Biochemist: How can a binder grip exposed, greasy loops while satisfying the charges and bare backbone beside them? That is the problem posed by the cystatin domain of Arabidopsis thaliana cysteine proteinase inhibitor 3.

The target is: GGVHDLRGNQNSGEIESLARFAIQEHNKQQNKILEFKKIVKAREQVVAGTMYHLTLEAKEGDQTKNFEAKVWVKPWMNFKQLQEFKESS

The starting two-helix minibinder is: SERREEALRLLLEMAREFREAMAELEELLRRGGNRRAQQRIRRQMRLYAREFMRHVRRVLRYFFD

Computed backbone of the complex, before any changes:
Amino acid sequence: GGVHDLRGNQNSGEIESLARFAIQEHNKQQNKILEFKKIVKAREQVVAGTMYHLTLEAKEGDQTKNFEAKVWVKPWMNFKQLQEFKESS
Amino acid sequence: SERREEALRLLLEMAREFREAMAELEELLRRGGNRRAQQRIRRQMRLYAREFMRHVRRVLRYFFD
């Protein structure tokens, strides 16, 4: 389905956990050392589960940068997977 | 329609995955363990079922409402 704003019943702790997961996975997969700073924007998409579209602020070395991440979640099987992670302008 | 076909694909994929996840938890129950371990597995099965049904309803609402 399309990408939409989060429903009002999502809590910020859950979304922060997904953001930290995305950064941890990216660091592991790409041998990077990004430090999570904050969530700038979060949206969701109906798939088999939920695809979260996260705009993140993270520190790379001495620079703070924005990143876009897609995290796929299927709670009925305790599944979470980083689908995309890239620097945004 | 494309919307109905997408909904069906999502529901079938979810159902297949849910059956697989429940079968894994059923295997863990069959292998035994103490009462606390079995209680944790049964709790997880209930949580998975609840989340599965919640997301089935979400797919139906999104594509058919």

Structural biologist: Every structure and outcome here is computed, and none is confirmed by experiment.

Biochemist: Round one is H55D/Y62E. Binder H55 touches target G49, P75 and W76; binder Y62 meets target G1, G2, H4 and V46. Would binding be unaffected?

Structural biologist: Essentially, the prediction says, so the start remains our working design. Binder D55 keeps only target W76, while E62 gains a salt bridge to target R7, perhaps offsetting the losses.

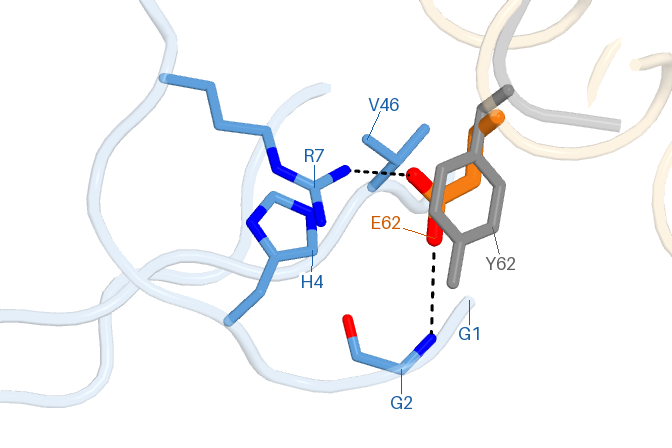
Y62E is shown with the old side chain gray, the new one orange, and target G2, H4, R7 and V46 blue. In every panel, a dashed line is a polar contact in that particular model; some don't hold up in repeat predictions, and the text doesn't count them.

Biochemist: Binder Y48 lies against target W76, M77 and N78, and E51 against target P75 and W76. Should Y48N/E51A be avoided?

Structural biologist: Yes, though predicted binding drops only slightly. Binder N48 hydrogen-bonds to target W76's backbone, which may not repay the lost ring packing.

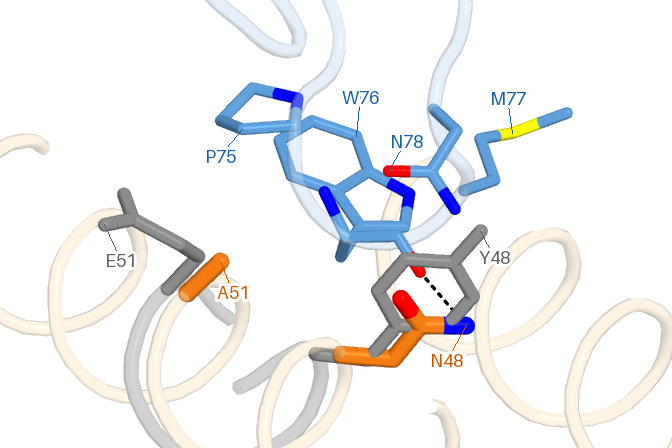
Y48N/E51A is shown beside target P75 through N78.

Biochemist: E6Y/Y48I/R58M replaces that tyrosine, binder E6, which hydrogen-bonds to target G1, and binder R58, which bonds to target E44, G49 and T50. Would it outcompete the working design?

Structural biologist: No, it would plausibly lose badly. No reliable bound arrangement emerges. Methionine cannot replace arginine's salt bridge, but any of these mutations could be responsible.

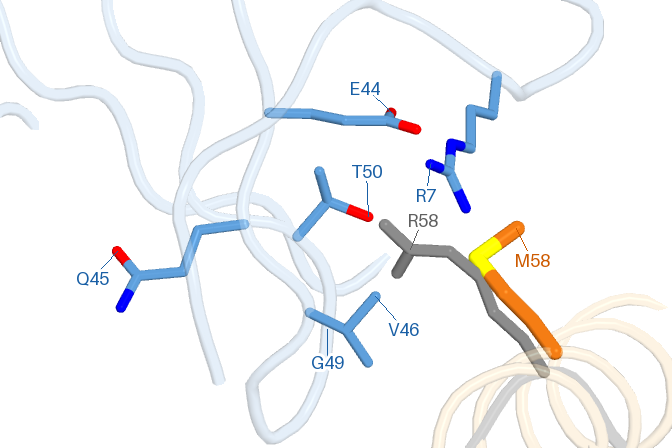
R58M is shown near target E44, G49 and T50.

Biochemist: E51W/R54W replaces the glutamate beside target P75 and an arginine without a steady partner. Is binding unchanged?

Structural biologist: No, predicted binding falls sharply, and the binder's placement becomes uncertain. Two bulky indoles may not fit here.

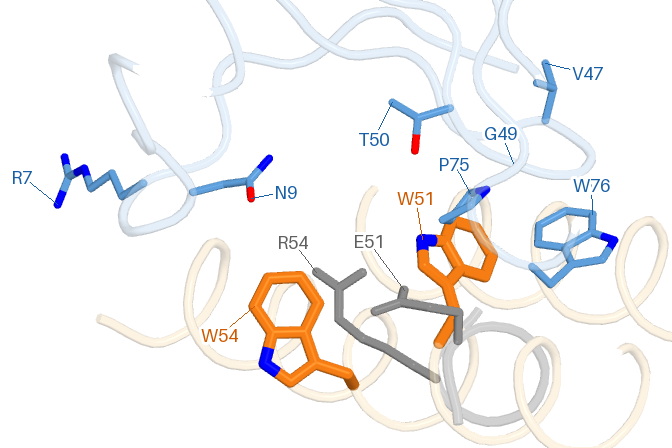
E51W/R54W is shown with target G49, P75 and W76.

Biochemist: Binder F18 and Y48 both touch target W76. Should we avoid F18I/Y48L?

Structural biologist: Yes, modelled binding drops steeply, leaving no trustworthy complex. Branched aliphatic side chains may cradle the tryptophan less well than rings.

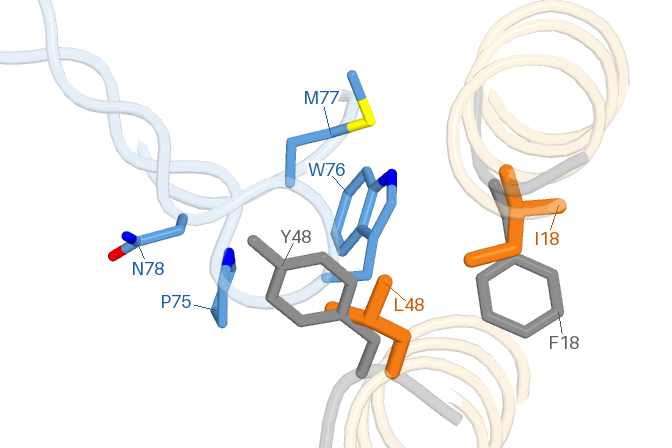
F18I/Y48L is shown around target W76 and M77.

Biochemist: Binder L10 rests on target V47 and A48, and E13 on target A48. Would L10F/E13F/Y62N beat the working design?

Structural biologist: No, it is expected to lose. Both phenylalanines keep those partners, but binder N62 trades hydrogen bonds to target G2 and H4 for one to G1, possibly a poor exchange.

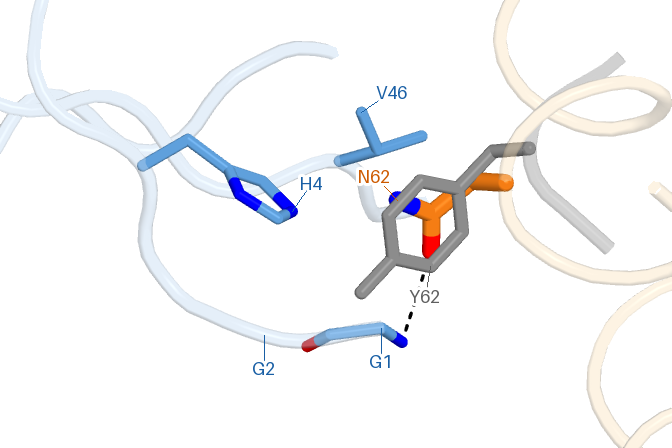
Y62N is shown with target G1, G2, H4 and V46.

Biochemist: E51A/Y62E combines earlier mutations, facing target P75 and W76 and the target's N-terminus. Is it true that binding would be unaffected?

Structural biologist: No, predicted binding rises, and this becomes the working design. Binder A51 touches target P75, E62 retains the hydrogen bonds to target G2 and H4, and binder H55 gains others to the target's V47 and G49 backbone. Removing charge beside a greasy loop may help, though neither mutation appears alone.

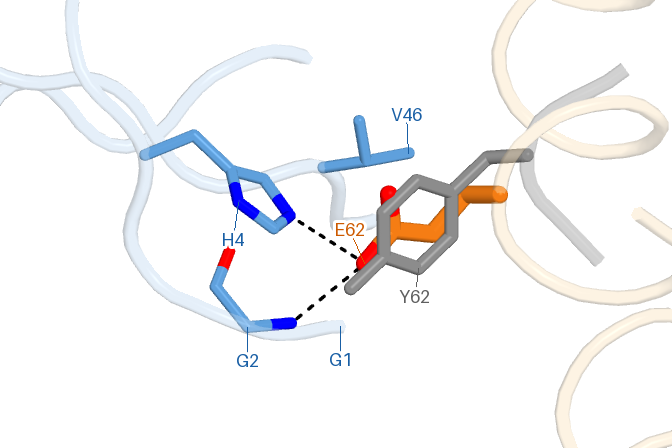
Y62E is shown beside target G1, G2, H4 and V46.

Biochemist: Binder E17 pairs with target K74, A21 touches target M77, and H55 has those backbone bonds. Should E17D/A21W/H55S be avoided?

Structural biologist: No, it slightly boosts predicted binding and is carried forward. Binder D17 keeps the salt bridge, W21 reaches target M77 and N78, and S55 touches only target W76. Added packing may outweigh the lost hydrogen bonds.

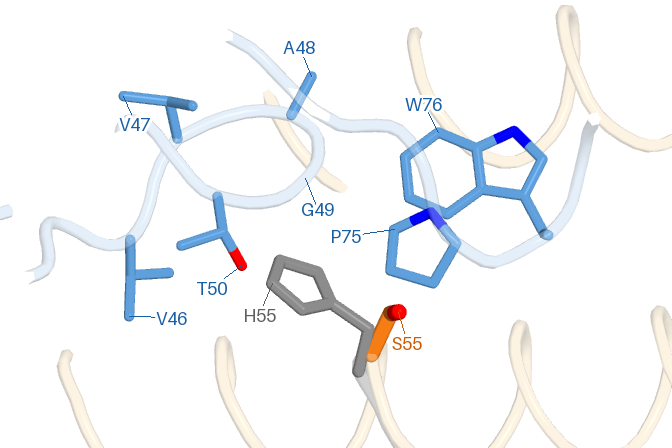
H55S is shown with target V47, G49 and W76.

Biochemist: Binder F18 and Y48 still flank target W76, and F63 touches target G1. Would F18Y/Y48L/F63S outcompete the working design?

Structural biologist: No, it is predicted to lose heavily. Contacts with target W76 persist, but binder S63 disengages and E62 loses its hold on target G1 and G2. A looser grip there may contribute.

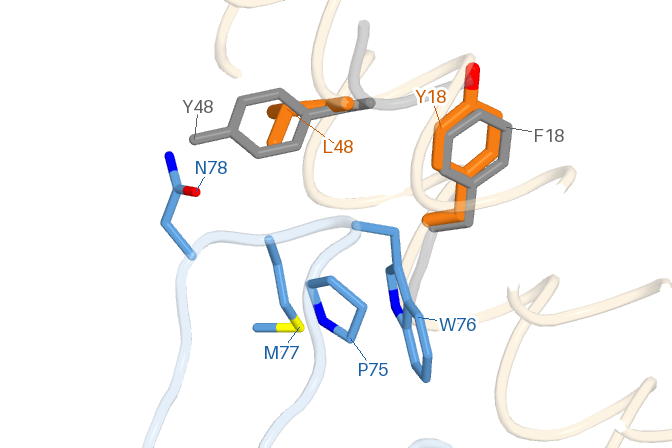
F18Y/Y48L is shown beside target P75 through N78.

Biochemist: Binder D17 pairs with target K74, W21 covers target M77 and N78, F52 touches target W76, and L60 has no steady partner. Would D17E/W21F/F52Y/L60Y leave binding unaffected?

Structural biologist: No, computed binding rises slightly, making this the working design. Binder E17 keeps the salt bridge and, like F21, touches target M77. Binder Y52 stays on target W76, and Y60 remains unengaged. These contacts don't clearly explain the gain.

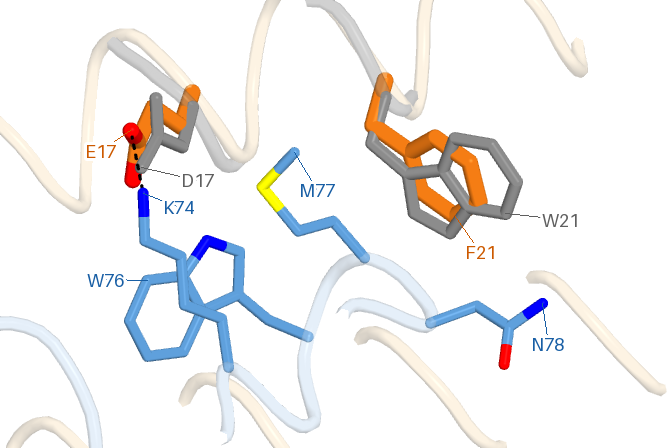
D17E/W21F is shown with target K74, W76, M77 and N78.

Biochemist: Binder Y48 spans target W76 through N78, with Y52 also against that tryptophan. Should Y48N/Y52F be avoided?

Structural biologist: Not necessarily; it is predicted to be neutral, so the working design stands. Binder F52 keeps its contact, and N48 hydrogen-bonds to target N78 and the P75 backbone, perhaps compensating for lost packing.

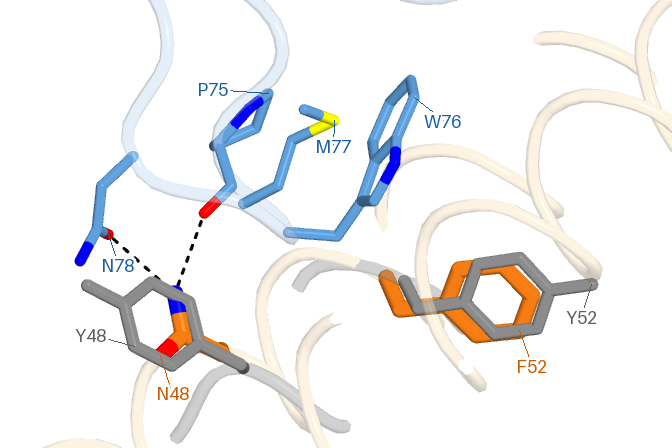
Y48N/Y52F is shown near target P75, W76 and N78.

Biochemist: Binder M14, Y52 and S55 surround target W76, while E62 bonds to target G2, H4 and now R7. Would M14I/Y52L/S55M/E62F win against the working design?

Structural biologist: No, it is expected to fall far behind. Target W76 stays in contact, but binder F62 forms none of those polar bonds, and binder R58 sits near target R7, suggesting charge repulsion.

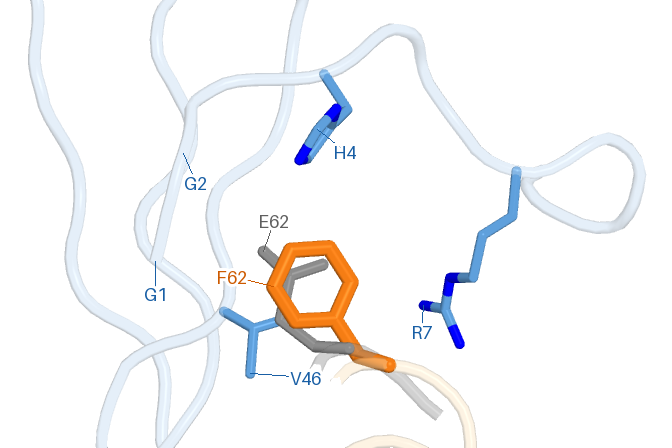
E62F is shown with target G2, H4, R7 and V46.

Biochemist: F21A/E62Y/F63Y replaces that same glutamate and the rings touching target M77 and G1. Would binding stay the same?

Structural biologist: Yes, essentially, in the prediction, so it isn't adopted. Binder A21 only grazes the target, but Y62 preserves the hydrogen bonds to target G2 and H4, and Y63 adds one to target G1, possibly balancing things.

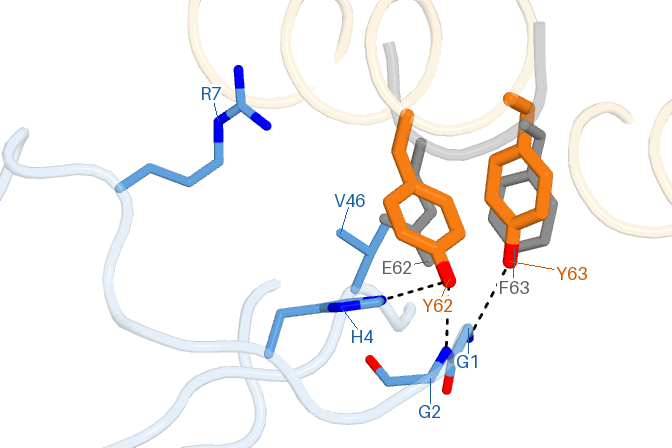
E62Y/F63Y is shown beside target G1, G2 and H4.

Biochemist: Binder Y52 leans on target W76, and F63 on target G1. Should Y52M/F63K be avoided?

Structural biologist: Yes, predicted binding drops greatly. Binder M52 still touches the tryptophan, but K63 hardly reaches the target, and E62 loses its bond to target G2. Either missing ring could matter.

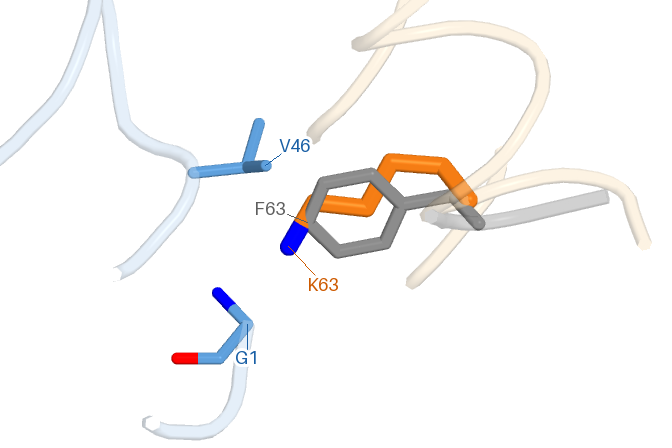
F63K is shown with target G1 and V46.

Biochemist: Which design comes out best?

Structural biologist: The round-ten design, carrying A21F/E51A/F52Y/H55S/L60Y/Y62E. It is predicted to bind far better than the start, with a confidently modelled interface.

Its sequence is: SERREEALRLLLEMAREFREFMAELEELLRRGGNRRAQQRIRRQMRLYARAYMRSVRRVYREFFD

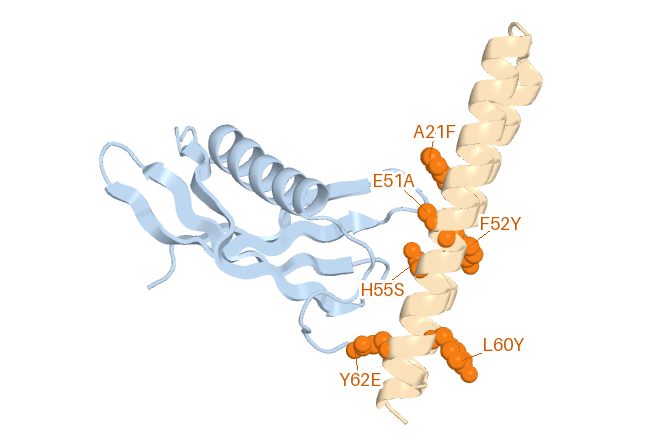
The final complex shows the target pale blue, the binder pale orange, and side chains differing from the start as orange spheres.

Biochemist: So what does this target want from a binder?

Structural biologist: The predictions favor a largely aromatic cradle for target W76, built from binder M14, F18, Y48 and a ring at 52, with binder L10 covering target V47 and A48. Around it, they favor complementary charges: an acid at binder 17 for target K74, and binder R58 for target E44. Binder 62 does best as glutamate or tyrosine, hydrogen-bonding to the target's N-terminal segment, beside an aromatic at binder 63. Small residues suit binder 51 and 55, while a ring at 21 seems optional.

They disfavor aliphatic replacements at binder 48 or 52, paired tryptophans at 51 and 54, and losing the hydrogen bond to target G2. Because the mutations come in groups, each positional preference remains an inference.